# Reading a minibinder interface on a putative rubrerythrin

The surface that this binder covers on its target, a putative rubrerythrin from Oscillospiraceae, is made of short strands, a cysteine-bearing loop and a helical stretch near the end of the chain. The binder, a helical protein of 74 residues, faces it with its second and third helices.

Target sequence, possibly one domain of the protein: MEFANSKTKENLMRAYAGETQARTRYNFAQEKLKQQHYAVSELFRFTADQEKEHAEVFYNHLKEFSGQQVKVCADYPVDLSTDACELLKLAVQHETNEAEDLYPEFARTAREEGFADIARDFENISKIENTHGRRFESFANLMREGRLYKSDKSEVWVCLNCGFIVESDSAPENCPVCGADQGYYIRLCMAEWGARGGCQ

Starting binder: SVEELEREAQEIMKAKREELKAQGLSDVEIAEEAFKFAAELLRNSSNADRETRGVALSIAVEEYRLREEVRAAQ

In silico complex, binder last:
């Protein structure tokens, strides 16, 4: 299949547009949340930075069309909310759709059309989107349960402003070292952005 | 780069663990002291750039996990 006439060319532009929009949506969430839930806002910022890198991977495959227009038509979400839990849940929904449905289908199409390296990028990025979804879901569940800053067992908490660590059943109302509010605190095991770590 | 910072931090933690082992500390004591050391590195990185703070945080998370594994084995 010639690339210029392929569905994969269209799918790359759809993915690029989706990734750049996700980055921007997550930057909006970051700004809305940083005053009350700084740690959650940093989750969105970190994820947004990764979406930019994904966008570049897809965009680079379109290099031969530089200086041209590539037409695309697709559905894209609207996530206008000021509620942290709702924003987290919406992010889970979009990341899961990309990881389980959209990018696996784009990978299948790329392989059928003979673009193995593009298919591999869709496959690898779909796995990263699964990681994004799981991380957003962990925070959403904790927030819904009233456990984002409180636990039924002792946890190790880290202040994302100054690095102070405390072992307690709840995050401090204010950091005893730097004064930062409770929203700067996160379980240490959940603070490894983009890593496979986690609380068990 | 983040990769180079991670490698450097891993070498620092390896050296610290070897030092503690040479002092004759038990596995539990090594895990406790290594985590305290990683936590101090994180606290000392508070004014560093985002990449450096991120690596320090990642190391502290790993050392916490190792400490909890050792504690669970007791």
């Amino acid at each position: 299949m010639e690339f210029a006439n392929s569905k994969t060319k269209e799918n790359l532009m759809r993915a690029y547009a989706g990734e750049t929009q996700a980055r921007t949506r997550y930057n909006f969430a970051q700004e809305k949340l940083k005053q009350q839930h700084y740690a959650v806002s940093e989750l969105f910022r970190f994820t947004a930075d990764q979406e930019k890198e994904h966008a570049e991977v897809f965009y680079n495959h379109l290099k031969e069309f530089s200086g041209q227009q590539v037409k695309v038509c697709a559905d894209y979400p609207v996530d206008l909310s000021t509620d942290a839990c709702e924003l987290l849940k919406l992010a889970v929904q979009h990341e899961t759709n990309e990881a389980e449905d959209l990018y696996p289908e784009f990978a299948r199409t790329a392989r059928e059309e003979g673009f193995a390296d593009i298919a591999r990028d869709f496959e690898n990025i779909s796995k990263i989107e699964n990681t994004h979804g799981r991380r957003f879901e962990s925070f959403a569940n904790l927030m819904r349960e009233g456990r984002l800053y409180k636990s039924d067992k002792s946890e190790v908490w880290v202040c994302l402003n100054c690095g102070f660590i405390v072992e307690s059943d709840s995050a401090p109302e204010n950091c005893p070292v730097c004064g930062a509010d409770q929203g700067y605190y996160i379980r240490l095991c959940m603070a490894e952005w983009g890593a496979r770590g986690g609380c068990q | 780069s983040v990769e180079e910072l991670e490698r450097e931090a891993q070498e620092i933690m390896k050296a610290k663990r070897e030092e503690l082992k040479a002092q004759g500390l038990s596995d539990v004591e090594i895990a406790e002291e290594a985590f305290k050391f990683a936590a101090e590195l994180l606290r000392n990185s508070s004014n560093a750039d985002r990449e450096t703070r991120g690596v320090a945080l990642s190391i502290a998370v790993e050392e916490y996990r190792l400490r909890e594994e050792v504690r669970a084995a007791q």

All structures and binding effects here are computed rather than measured, and they may be mistaken. Each candidate carries substitutions in the binder and is compared with the working design, the best one up to that point.

## 1. Ser46Met

What does Ser46Met do in helix 2? Predicted binding stays about the same, and the starting binder remains the working design. Serine rests against the target's Cys162, while the longer methionine also reaches Leu160 and Gly163. However, binder Leu42 loses target Gly163 and binder Leu57 loses target Val158, which may cancel the gain.

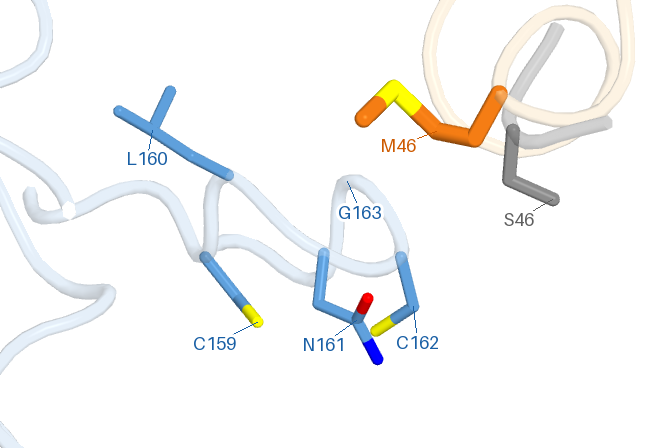
Ser46Met beside target Leu160, Cys162 and Gly163, with the old side chain gray, the new one orange and target residues blue. Each close-up shows one of several predicted models, with close polar atoms joined by dashes; the discussion ignores those that don't recur across predictions.

## 2. Phe35Tyr

How does the binder respond to Phe35Tyr, also in helix 2? The modelled interaction gets much weaker, so phenylalanine stays. Its ring lies against the target's Ile165 and Leu188, whereas the tyrosine candidate cannot be placed reliably. A hydroxyl may be hard to accommodate among these nonpolar side chains.

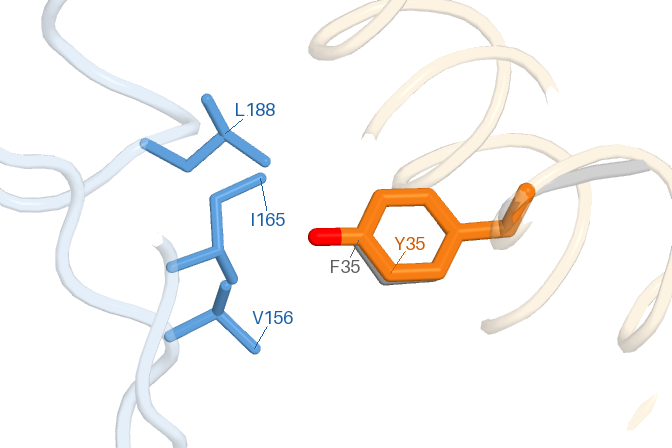
Phe35Tyr laid onto the earlier design's pose, with target Val156, Ile165 and Leu188.

## 3. Arg67Tyr

What follows from Arg67Tyr in helix 3? This substitution is predicted to impair binding severely and is dropped. Arginine forms a salt bridge with the target's Glu167, a charge pairing that neutral tyrosine cannot supply. That loss is a plausible cause, though the candidate's position on the target is too uncertain to inspect.

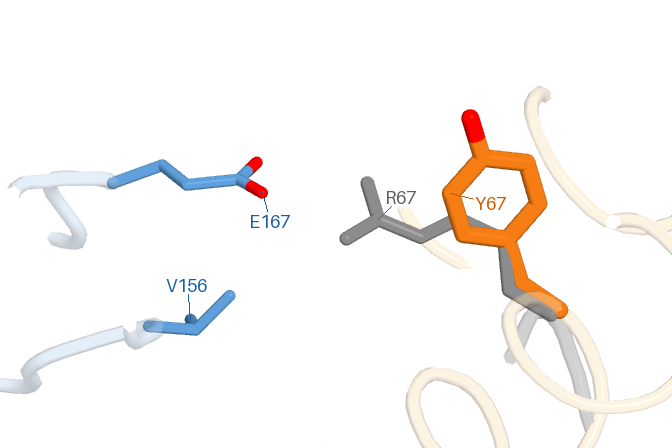
Arg67Tyr laid onto the earlier design's pose, near target Val156 and Glu167.

## 4. Arg43His

And Arg43His, back in helix 2? The modelled interaction gets stronger, and this candidate becomes the working design. Arginine only grazes the target's Cys162 and Gly163, but histidine makes a hydrogen bond to the Cys162 backbone. Its shorter, less flexible side chain probably holds a polar group at a better distance from the loop.

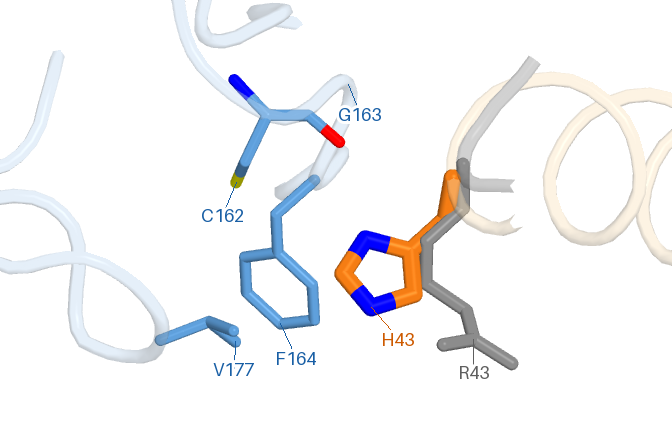
Arg43His with target Cys162, Gly163, Phe164 and Val177.

## 5. Glu6His and Ser46Tyr

What happens when Glu6His in helix 1 accompanies Ser46Tyr? The pair is predicted to improve binding, and both are carried forward. Where serine meets only the target's Cys162, tyrosine lies along Leu160, Asn161, Cys162 and Gly163 and hydrogen-bonds to the Leu160 backbone. Binder Ala39 also gains contact with target Ile165. Position 6 has no lasting target contact before or after, so tyrosine is the likelier contributor, although this candidate cannot separate the two.

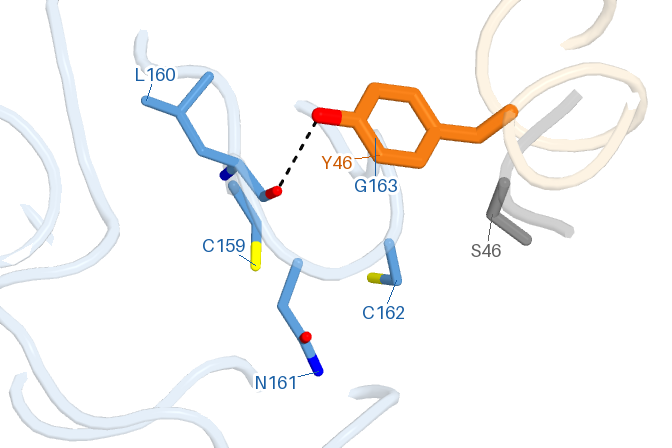
Ser46Tyr with the target segment from Cys159 to Gly163.

## 6. Tyr46Trp

How does Tyr46Trp compare? Tryptophan makes the modelled interaction stronger and joins the working design. It covers the same target loop as tyrosine, with hydrogen bonding to the backbone of Asn161 as well as Leu160, while binder Tyr64 loses contact with target Leu188. A broad ring with a hydrogen-bond donor seems to suit this loop, which may explain why methionine's reach alone brings no gain.

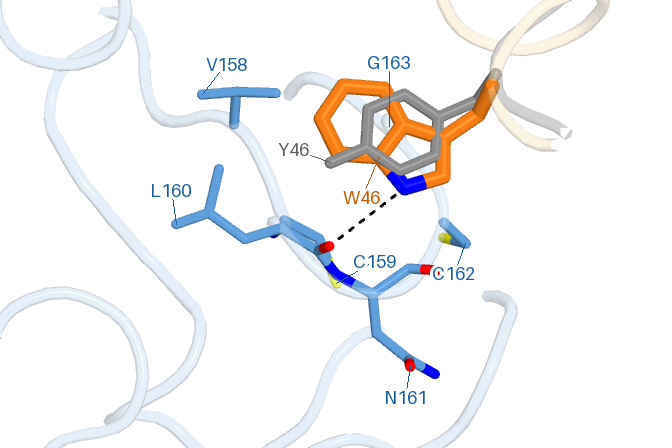
Tyr46Trp with the target segment from Val158 to Gly163.

## 7. Leu42Met and Arg67Gln

Where do Leu42Met and Arg67Gln lead? Together they are predicted to impair binding greatly, and neither is kept. In the working design, Leu42 in helix 2 sits against target Ile165 and Arg67 pairs with target Glu167. The candidate has no dependable bound arrangement. Glutamine removes the charge, as tyrosine does, but the more flexible methionine could also be responsible.

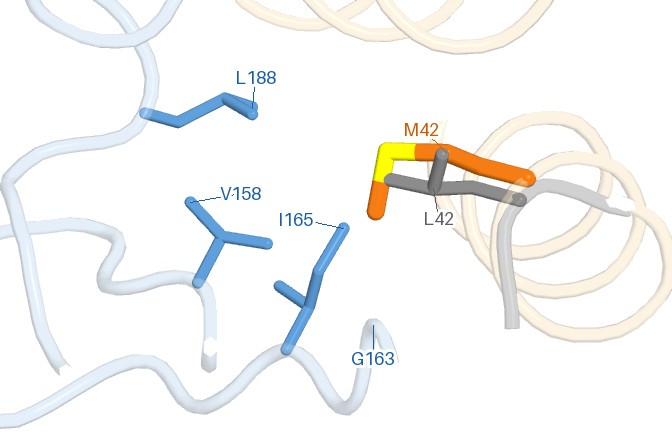
Leu42Met with target Val158, Gly163, Ile165 and Leu188.

## 8. His6Leu

What difference does His6Leu make? The modelled interaction is essentially unchanged, so histidine stays. Neither side chain keeps up a contact with the target, which suggests that this helix 1 position has little part in recognition.

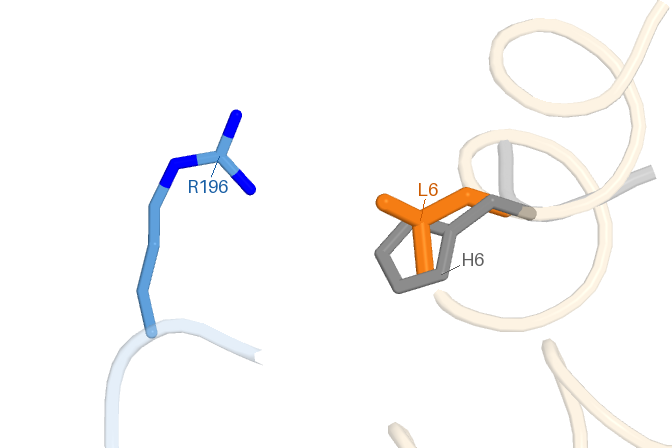
His6Leu, with target Arg196 also drawn.

## 9. Ala39Gly and Leu57Pro

How do Ala39Gly in helix 2 and Leu57Pro in helix 3 fare? The modelled interaction becomes far weaker, and both are discarded. Ala39 touches the target's Ile165 and Leu57 its Ala191, but where the candidate sits is unclear. Glycine removes a methyl group and loosens a helix, while proline interrupts its backbone hydrogen bonding. Either could disturb the binding face.

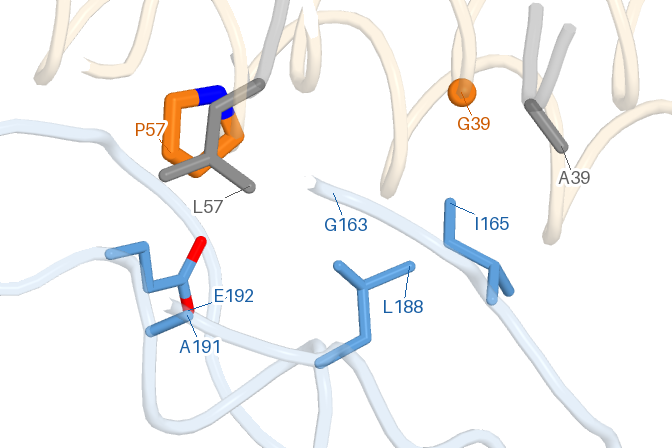
Leu57Pro and Ala39Gly with target Ile165, Leu188 and Ala191.

## 10. Phe35Tyr and Val61Ile

What comes of combining Phe35Tyr with Val61Ile in helix 3? The combination is predicted to impair binding sharply and is set aside. Phe35 at this stage nestles against target Val156 and Leu188, while tyrosine only brushes Val156, Ile165 and Glu167. Isoleucine keeps valine's contact with target Leu188 but trades Glu192 for Gly198.

Elsewhere, binder Trp46 gains target Val158, binder Ala60 loses target Leu188, and the salt bridge from binder Arg71 to target Glu167 disappears. Tyrosine's earlier result makes it a suspect, but isoleucine's own effect is unknown.

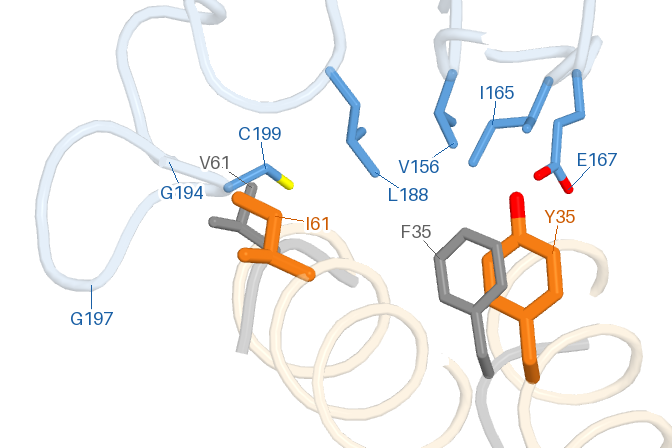
Val61Ile and Phe35Tyr with target Val156, Ile165, Glu167 and Leu188.

## 11. Trp46Pro

What is the effect of Trp46Pro? Proline makes the modelled interaction much weaker, so tryptophan is retained. The packing and hydrogen bonds along the target loop give way to a faint touch on Cys162, and the binder shifts. Its His43 loses both its hydrogen bond and its packing with target Cys162.

New contacts form between binder Leu42 and target Gly163, binder His43 and target Val177, and binder Glu62 and target Arg196, the last a salt bridge. They apparently cannot make up for the lost hold on the loop.

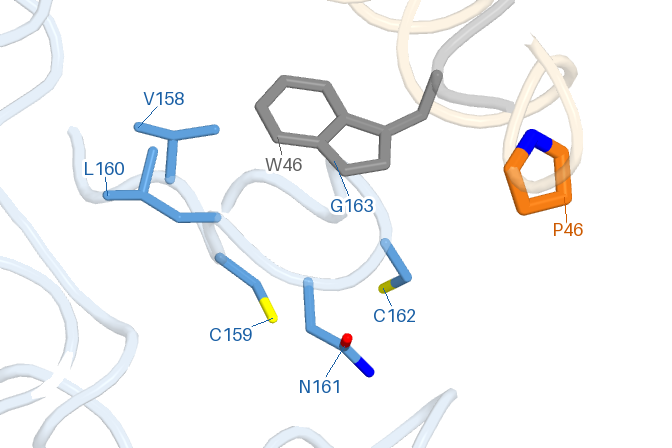
Trp46Pro with the target segment from Val158 to Gly163.

## 12. Ser58Arg

What does Ser58Arg bring to helix 3? Predicted binding hardly moves, and serine stays. Serine hydrogen-bonds to the target's Glu192, whereas arginine loses that bond and sits near the like charge of target Arg196. Both changes sound unfavorable, so the contacts do not readily explain the result.

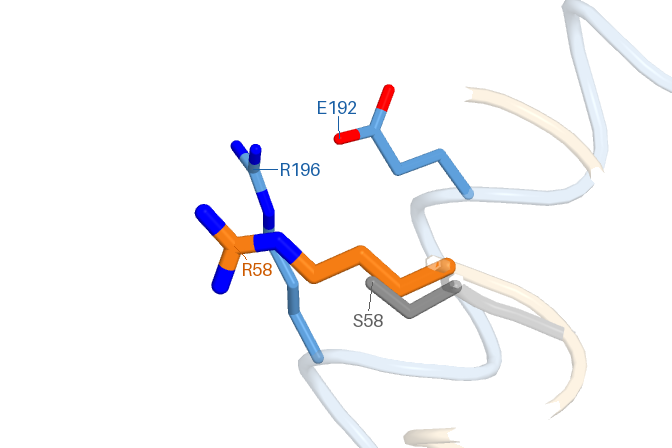
Ser58Arg with target Glu192 and Arg196.

## 13. Ala39Leu and Arg65Asn

How do Ala39Leu and Arg65Asn affect the complex? A large drop in predicted binding leaves the working design as it is. Ala39 fits against target Ile165, and Arg65 in helix 3 lies on target Gly197, hydrogen-bonding to the backbone there and at Gly198. The candidate yields no trustworthy placement. Leucine may crowd the interface, asparagine may be too short to reach the glycines, or both.

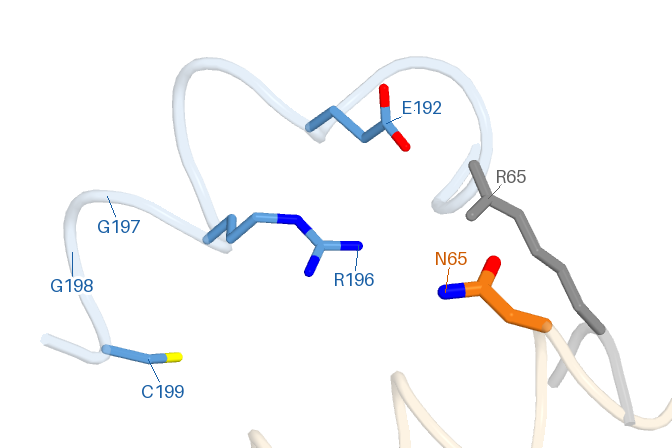
Arg65Asn with target Glu192, Arg196, Gly197 and Gly198.

## 14. Leu42Gln and Leu57Phe

What about Leu42Gln with Leu57Phe? The modelled interaction gets far weaker, and both leucines remain. They contact target Ile165 and Ala191 respectively, but the candidate's docking is unresolved. Glutamine brings a polar amide to a nonpolar contact, and phenylalanine needs more room. Their separate effects cannot be told apart.

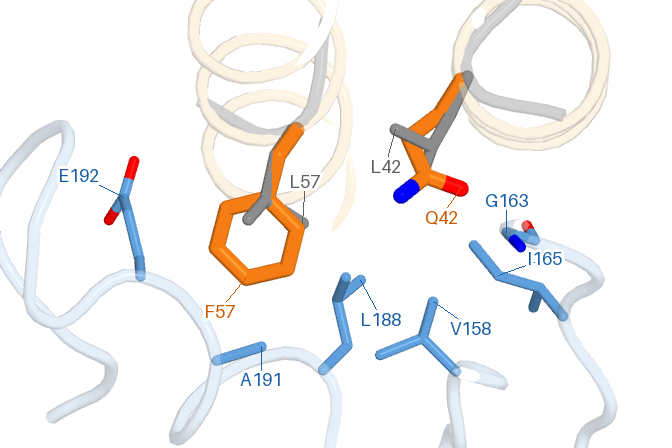
Leu57Phe and Leu42Gln laid onto the earlier design's pose, with target Ile165, Leu188 and Ala191.

## 15. Arg50Met

How does Arg50Met in helix 3 play out? It leaves the modelled interaction about as strong as before and is not adopted. In the starting design, binder Arg50 lies against the similarly charged target Arg45. In the working design it has no persistent target contact, nor does methionine, so there is probably little repulsion to relieve.

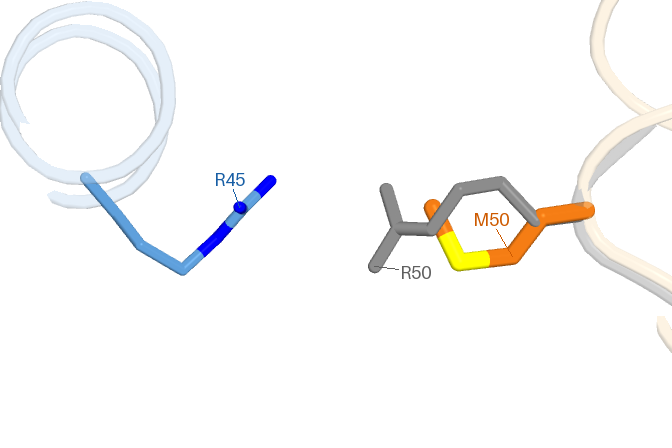
Arg50Met, with target Arg45 also drawn.

## 16. Ser58Glu

What results from Ser58Glu? Predicted binding shows no real change, so serine is kept. The hydrogen bond to target Glu192 goes, and glutamate only skims target Ala195. Since side chains of either charge are tolerated here, that bond appears dispensable.

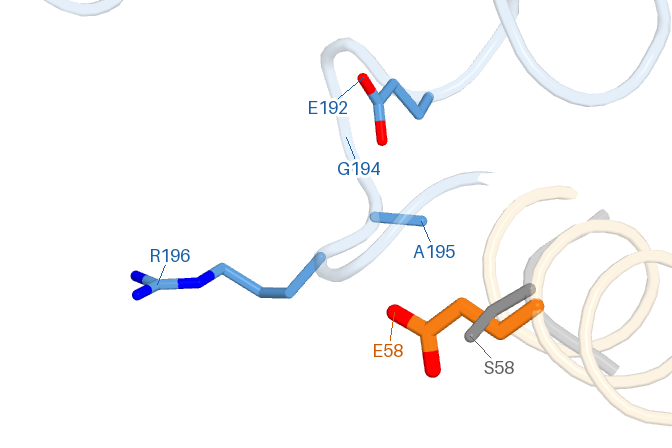
Ser58Glu with target Glu192, Ala195 and Arg196.

## What the target wants from a binder

The best design is candidate 6, carrying Glu6His, Arg43His and Ser46Trp relative to the start. It is predicted to bind far better than the starting binder, and its interface is modelled with confidence.

Final binder: SVEELHREAQEIMKAKREELKAQGLSDVEIAEEAFKFAAELLHNSWNADRETRGVALSIAVEEYRLREEVRAAQ

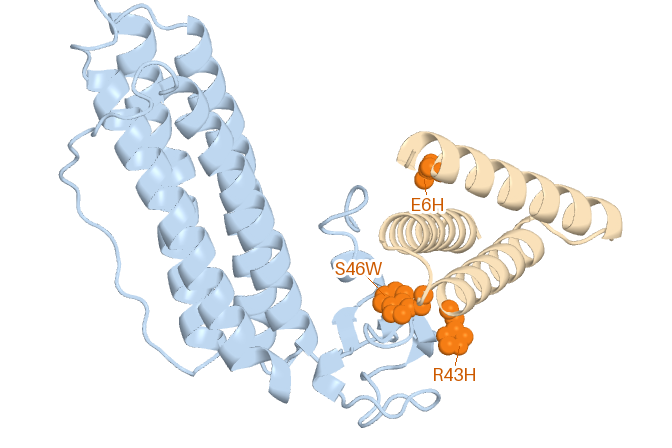
The final complex, with the target pale blue, the binder pale orange and side chains that differ from the start as orange spheres.

The predictions favor rings that can both pack and hydrogen-bond along the target loop from Leu160 to Gly163: histidine at binder position 43 and tryptophan at 46. They also favor keeping the nonpolar face, with binder Phe35 and Tyr64 on target Val156, Ala39 and Leu42 on Ile165, Phe35, Ala60 and Val61 on Leu188, and Leu57 on Ala191. Binder Arg67 and Arg71 supply positive charge for target Glu167, and binder Arg65 reaches the backbone of target Gly197 and Gly198.

The clearest things to avoid in the binder are tyrosine at 35, loss of the arginine at 67 and proline at 46. The predictions also discourage the paired substitutions involving 39, 42, 57, 61 and 65, without showing which are individually harmful. Positions 6, 50 and 58 appear tolerant of the side chains tried.